# Tuning a minibinder against a HindI endonuclease subunit-like domain

A tyrosine projects from one of the target's helices, amid leucines and isoleucines bordered by charged side chains. The target is a bacterial protein containing a type I restriction enzyme HindI endonuclease subunit-like C-terminal domain, and the binder is a three-helix minibinder of 66 residues.

Target sequence: MLEVFTDEIIDLYHELRKEKESFQGMGINFEEKAFYDILKAIAHKYDFDYPEDKLIHLAKEVKKVVDDKAKYTEWNQRDDIKAELKVDLIILLADNDYPPITKDEVFKEIFDQAEHFKKYSNL

Starting binder: SEAEARMIFEKVVYAQKNLINIVDELGIPEREGERLAVLVGQRTIRANTSDPRIAQRVRELMIAYQ

This is the structural model for those sequences.
Amino acid sequence: MLEVFTDEIIDLYHELRKEKESFQGMGINFEEKAFYDILKAIAHKYDFDYPEDKLIHLAKEVKKVVDDKAKYTEWNQRDDIKAELKVDLIILLADNDYPPITKDEVFKEIFDQAEHFKKYSNL
Amino acid sequence: SEAEARMIFEKVVYAQKNLINIVDELGIPEREGERLAVLVGQRTIRANTSDPRIAQRVRELMIAYQ
């Protein structure tokens, strides 16, 4: 009953702690790390180098842009908010020298990740 | 009901991530952090389902997370 899954929960907790320890020196939180991973994977997919410190900075800025749009109720179902998010991300990529050829994939992956966070939080 | 189990699993993960931030911020000892993880995880599952089949699927998702 309440004691069920104790070992499984403890194992999950420790796996998540290991994950945090792997990026603790980067000065980012779990949510920023998720956006960092997306940006890093897209850079790898499109075969371009992007400096690590810029990638960390960009991930933090992506989180800020997403949070700004996520303050609106049902933001993920509103086409006007989704369009604003896409425009903001395109501008952010350009301002940070992240190749604009990636813009559609960045928007898709960032939006999907932000929607995942909303689904499993109080937002 | 696979979707329901996946939703509950993700709520468990999110709650554990928030707990880890609190544990680290407050300097909570490892043993006490583990006890809190169990309480939070069990409560999250109980709050979102009473169906033992769904709870078992959530357990399987936790095991698969490595």

All structures and binding outcomes here are computer predictions, not measurements. Each trial makes replacements in the parent, the best design so far.

## Trial 1: E30R

Binder Glu30, on helix 2, rests against target His14. With E30R, the binder is expected to bind far less tightly. The model finds no reliable placement for it. Reversing the charge may cause repulsion from nearby target Arg17 and Lys18. The parent stays.

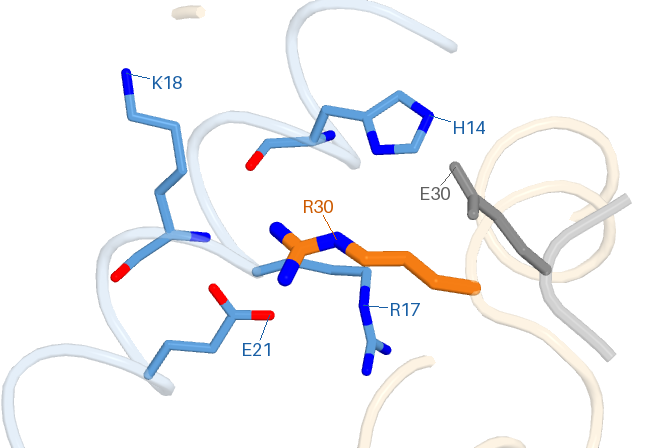
E30R overlaid on the parent's pose, with the old side chain gray, the new one orange, and target His14, Arg17, Lys18 and Glu21 blue. Dashes in these pictures mark polar contacts in a single prediction; some don't hold up in repeat predictions, and the text doesn't count them.

## Trial 2: E30I/R59K

Binder Glu30 touches target His14, while Arg59, on helix 3, contacts target Phe5 and forms a salt bridge with Glu8. With E30I/R59K, the predicted association seems to hold. Ile30 only grazes the histidine, and Lys59 keeps the contacts and the bridge. Glutamate thus appears dispensable at position 30, suggesting that arginine itself is the trouble in trial 1. Neither replacement is kept.

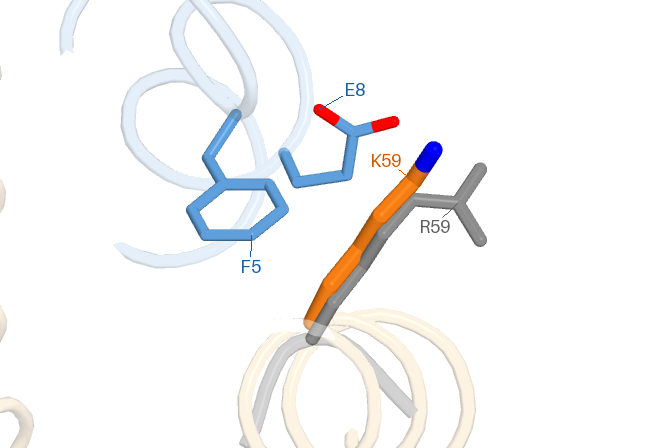
R59K beside target Phe5 and Glu8.

## Trial 3: E10M

Binder Glu10, on helix 1, lies against target His116 and Tyr120. Computed for E10M: tighter binding to the target. Met10 touches only the tyrosine, and binder Tyr14 moves its hydrogen bond from target Glu31 to His116. A nonpolar side chain may suit the aromatic ring better than a carboxylate does. This variant becomes the parent.

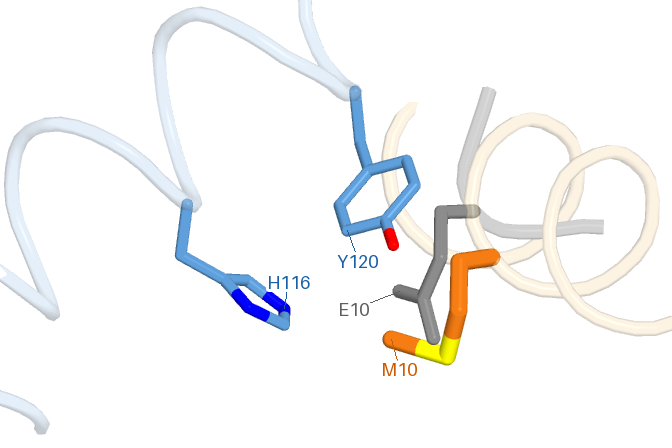
E10M beside target His116 and Tyr120.

## Trial 4: V38T/A55Y

Binder Val38, on helix 2, meets target Thr6 and Ile10, and Ala55, on helix 3, meets target Phe5. Variant V38T/A55Y shows a large loss in predicted affinity. No dependable complex emerges. Threonine may bury a hydroxyl, or tyrosine may crowd the phenylalanine, but the effects cannot be separated. Both are dropped.

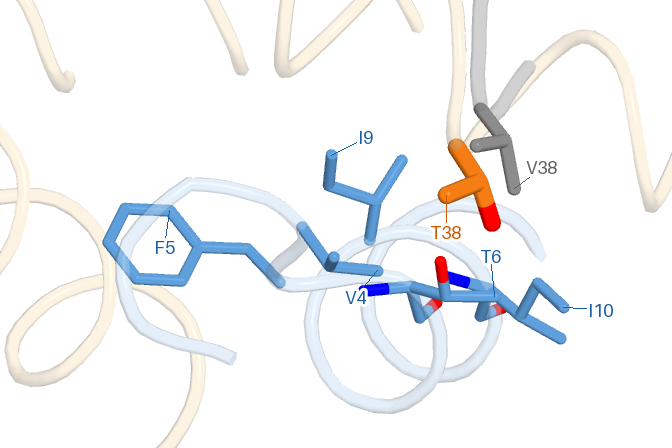
V38T overlaid on the parent's pose, near target Phe5, Thr6, Ile9 and Ile10.

## Trial 5: N21D/I63R

Binder Asn21, on helix 1, hydrogen-bonds to target Lys20, and Ile63, on helix 3, touches target Glu8. With N21D/I63R, modelled binding comes out stronger than for the parent. Each new side chain forms a salt bridge with its predecessor's partner. Asp21 also contacts target Asn29 and Phe30, hydrogen-bonding to the latter's backbone. Charge pairing is a plausible cause, though this trial alone cannot divide the credit. Both replacements carry forward.

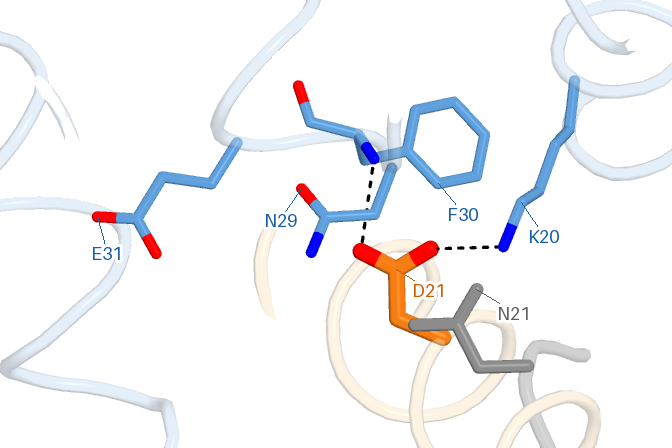
N21D among target Lys20, Asn29, Phe30 and Glu31.

## Trial 6: R63I

This reversion removes binder Arg63, which pairs with target Glu8. With R63I, the binder is expected to bind about as tightly. Ile63 touches the glutamate without a salt bridge, so N21D probably accounts for the preceding gain. The parent keeps Arg63.

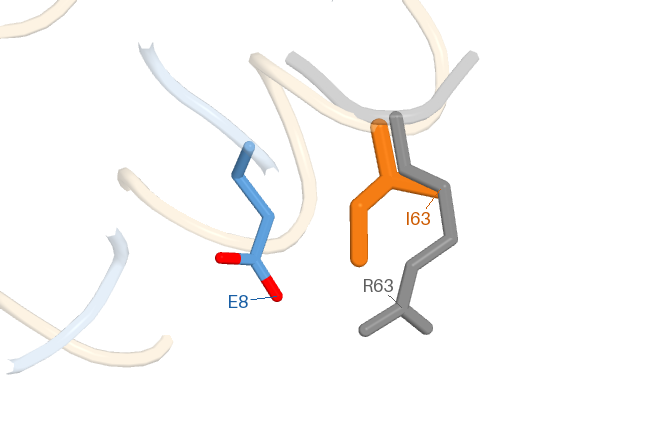
R63I beside target Glu8.

## Trial 7: A15M/E34D

Binder Ala15, on helix 1, brushes target Tyr120 and Leu123. On helix 2, Glu34 lies against target Tyr13 and hydrogen-bonds to His14. With A15M/E34D, the predicted association seems to deteriorate sharply. The binder's position becomes uncertain. Aspartate may be too short for the hydrogen bond, or methionine too large for its space. Neither is kept.

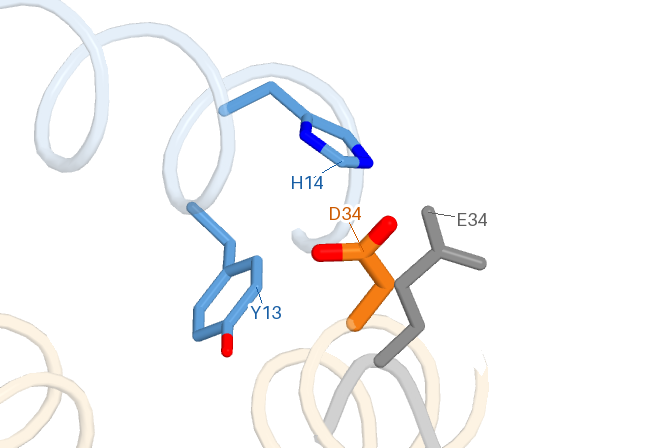
E34D overlaid on the parent's pose, near target Tyr13 and His14.

## Trial 8: M62I

Binder Met62, on helix 3, reaches target Phe5, Glu8, Ile9 and Leu12. Computed for M62I: essentially unaltered binding. Ile62 retains only target Glu8 and Leu12, and binder Ala55 loses touch with target Phe5. A shorter hydrophobic side chain apparently suffices, but the parent stays.

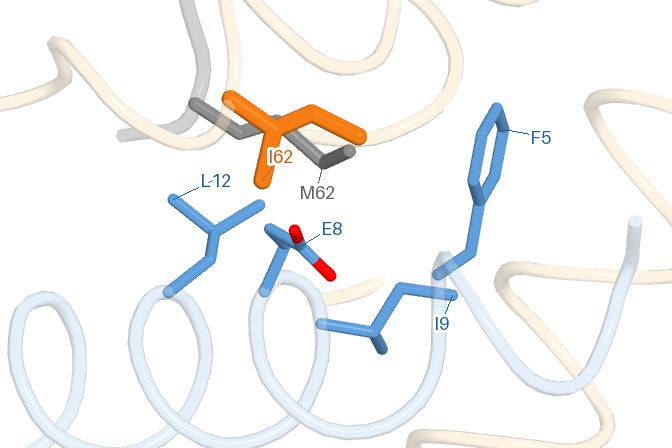
M62I among target Phe5, Glu8, Ile9 and Leu12.

## Trial 9: N18D

Binder Asn18, on helix 1, hydrogen-bonds to the backbone of target Phe117 and Tyr120. Variant N18D shows a gain in predicted affinity. Asp18 has no lasting contact with the target. Binder Met10 regains target Tyr120, a contact lost in trial 5, and binder Ile20 reaches target Lys20, while binder Tyr14 loses target Gln113 and His116. The helix may settle differently, but the contacts do not clearly explain the gain. N18D joins the parent.

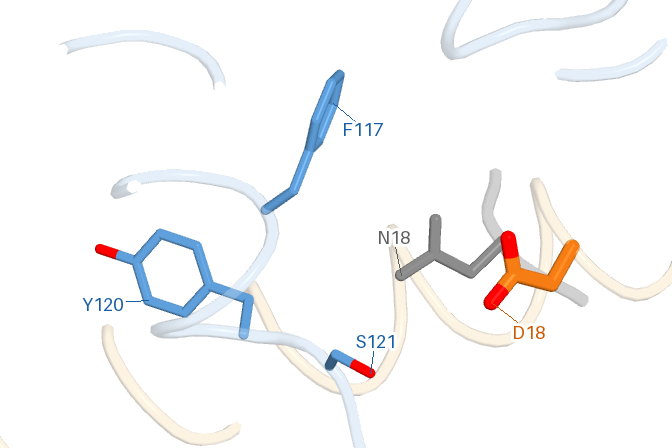
N18D near target Phe117, Tyr120 and Ser121.

## Trial 10: R59W

Binder Arg59 touches target Phe5, pairs with Glu8 and hydrogen-bonds to the Val4 backbone. With R59W, modelled binding comes out about equal to the parent's. Trp59 lies against target Phe5 and Glu8, hydrogen-bonding to the latter. Like arginine and lysine, it combines nonpolar surface with a hydrogen-bond donor, which may matter more here than charge. Arg59 stays.

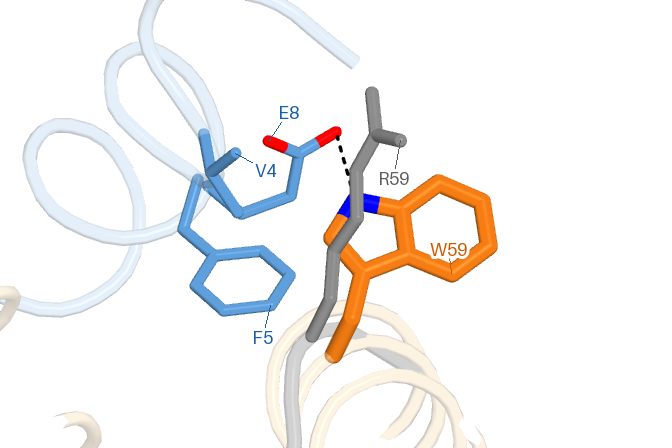
R59W beside target Val4, Phe5 and Glu8.

## Trial 11: I20Y

Binder Ile20, on helix 1, sits among target Tyr13, Leu16, Arg17, Lys20 and Phe30. With I20Y, the binder is expected to bind much less tightly. The model cannot settle on a bound arrangement. This enclosed space probably lacks room for a rigid ring and its hydroxyl. The parent keeps Ile20.

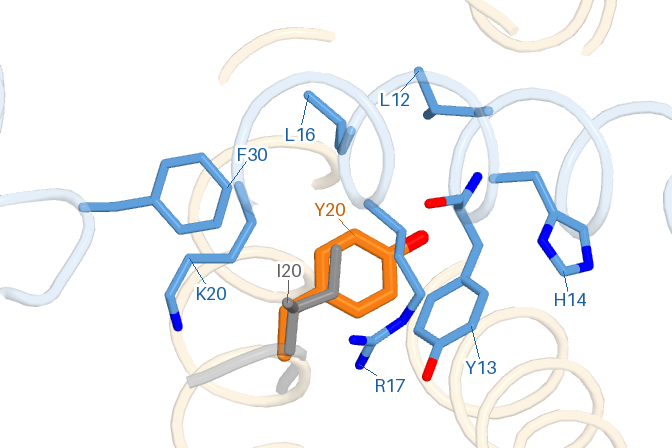
I20Y overlaid on the parent's pose, among target Tyr13, Leu16, Arg17, Lys20 and Phe30.

## Trial 12: V13I

Binder Val13, on helix 1, contacts target Leu12 and Leu16. With V13I, the predicted association seems to hold. Ile13 meets the same leucines, so the extra carbon appears to fit without adding anything. Val13 stays.

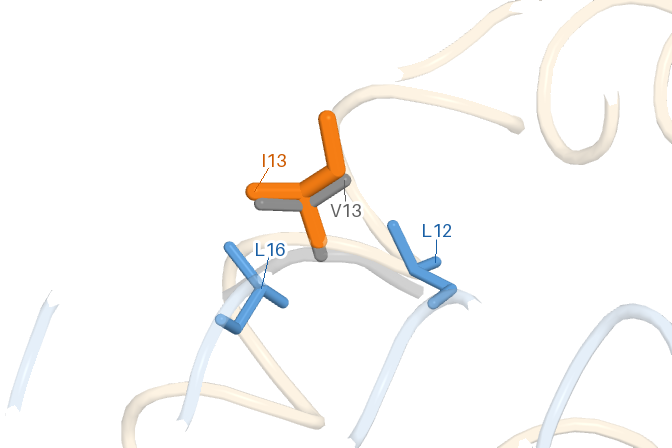
V13I beside target Leu12 and Leu16.

## Trial 13: A55E

Binder Ala55 rests on target Phe5. Computed for A55E: binding much as before. Glu55 still touches the ring, perhaps with its charge turned toward solvent. The position apparently accepts a longer, flexible side chain, but the parent is unchanged.

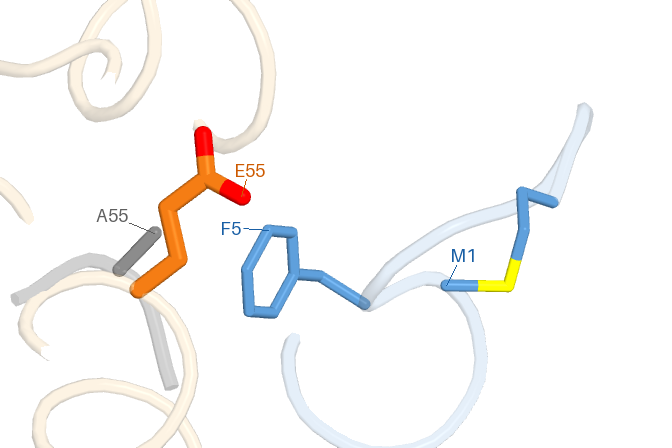
A55E near target Met1 and Phe5.

## Trial 14: A37R/A55Q

Binder Ala37, on helix 2, faces target Tyr13, and Ala55 faces target Phe5. Variant A37R/A55Q shows a steep loss in predicted affinity. It yields no trustworthy placement. Since position 55 tolerates the similarly sized glutamate, crowding of the tyrosine by Arg37 is the likelier cause, though it is not tested alone. Both are dropped.

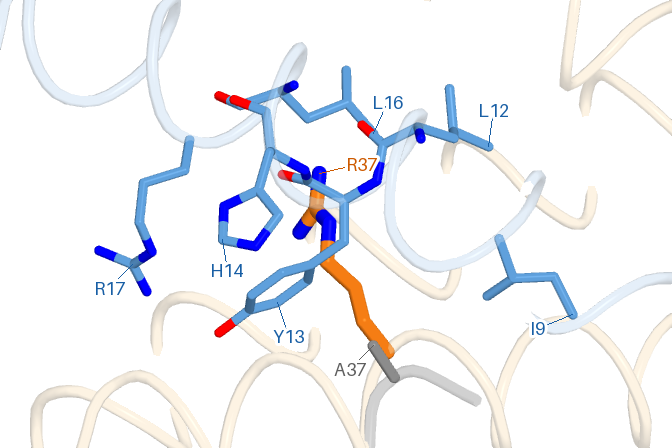
A37R overlaid on the parent's pose, near target Ile9, Tyr13, Leu16 and Arg17.

## Trial 15: V12H/D24E

On binder helix 1, Val12 skims target Leu12, and Asp24 forms salt bridges with target Arg17 and Lys20. With V12H/D24E, modelled binding comes out far weaker than for the parent. The binder shifts, and neither new residue holds a target contact. Binder Val13 and Gln16 also lose target Leu12 and Leu16, respectively. The longer acid may spoil the bridge geometry, or histidine may disturb the helix's seating. Neither is kept.

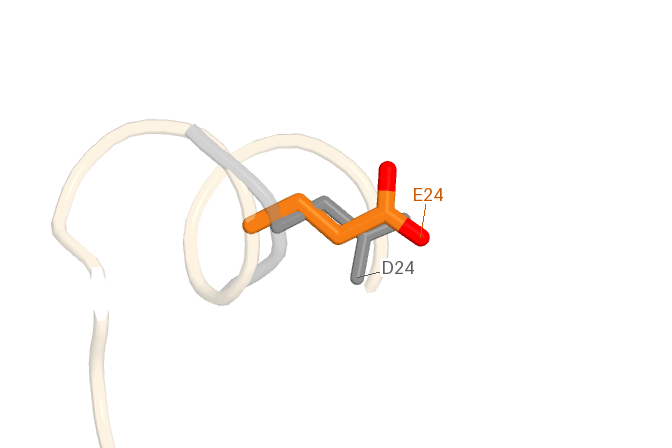
D24E with the parent overlaid on the variant's pose, and no target residue near enough to draw.

## Trial 16: D21G

Binder Asp21 pairs with target Lys20, touches Asn29 and Phe30, and hydrogen-bonds to the Phe30 backbone. With D21G, the binder is expected to bind less tightly. Gly21 keeps none of these contacts and may also loosen the helix, which fits the reading of trials 5 and 6. Asp21 stays.

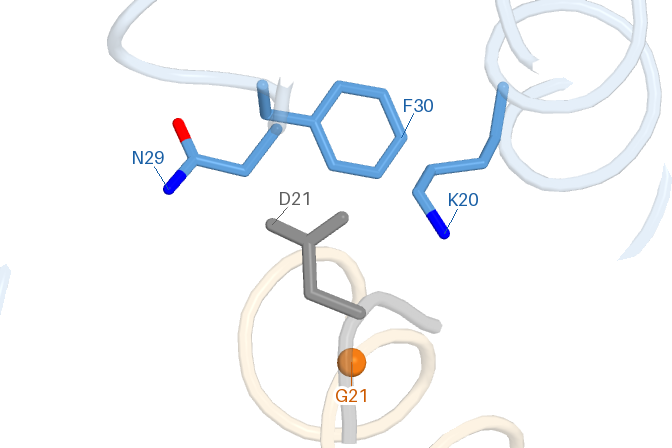
D21G near target Lys20, Asn29 and Phe30.

## The best design

The best design is the trial 9 variant, E10M/N18D/N21D/I63R. It is predicted to bind far better than the start, through a confidently modelled interface.

Final binder: SEAEARMIFMKVVYAQKDLIDIVDELGIPEREGERLAVLVGQRTIRANTSDPRIAQRVRELMRAYQ

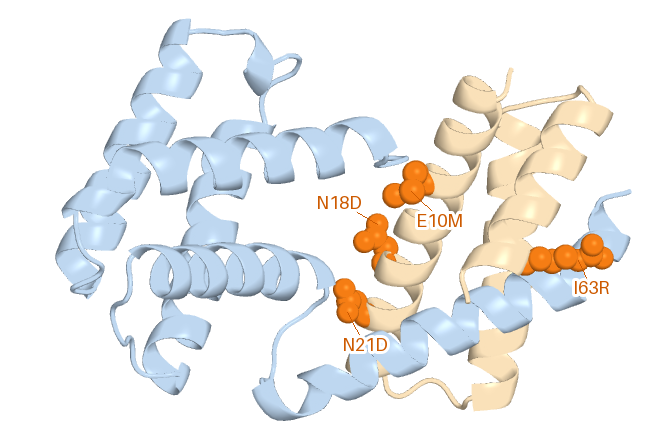
The final complex, with the target pale blue, the binder pale orange, and side chains that differ from the start as orange spheres.

## What this target wants

The predictions favor a close-fitting nonpolar center around target Tyr13 and Leu16, with isoleucine at binder position 20, valine or isoleucine at 13, and probably a small residue at 37. Beside it, they favor aspartates at binder positions 21 and 24 to meet target Lys20 and Arg17, with the firmer evidence at 21. Near target Tyr120, they prefer binder Met10 and, for unclear reasons, Asp18.

Helix 3, facing target Phe5 and Glu8, is more forgiving. Predicted binding holds with alanine or glutamate at 55, arginine, lysine or tryptophan at 59, methionine or isoleucine at 62, and arginine or isoleucine at 63.

The predictions argue against tyrosine at binder position 20, glycine at 21 and arginine at 30. They also disfavor V38T/A55Y, A15M/E34D, A37R/A55Q and V12H/D24E as pairs, so the cautious choice is to keep binder Asp24, Glu34, Ala37 and Val38 and to avoid extra bulk around target Tyr13.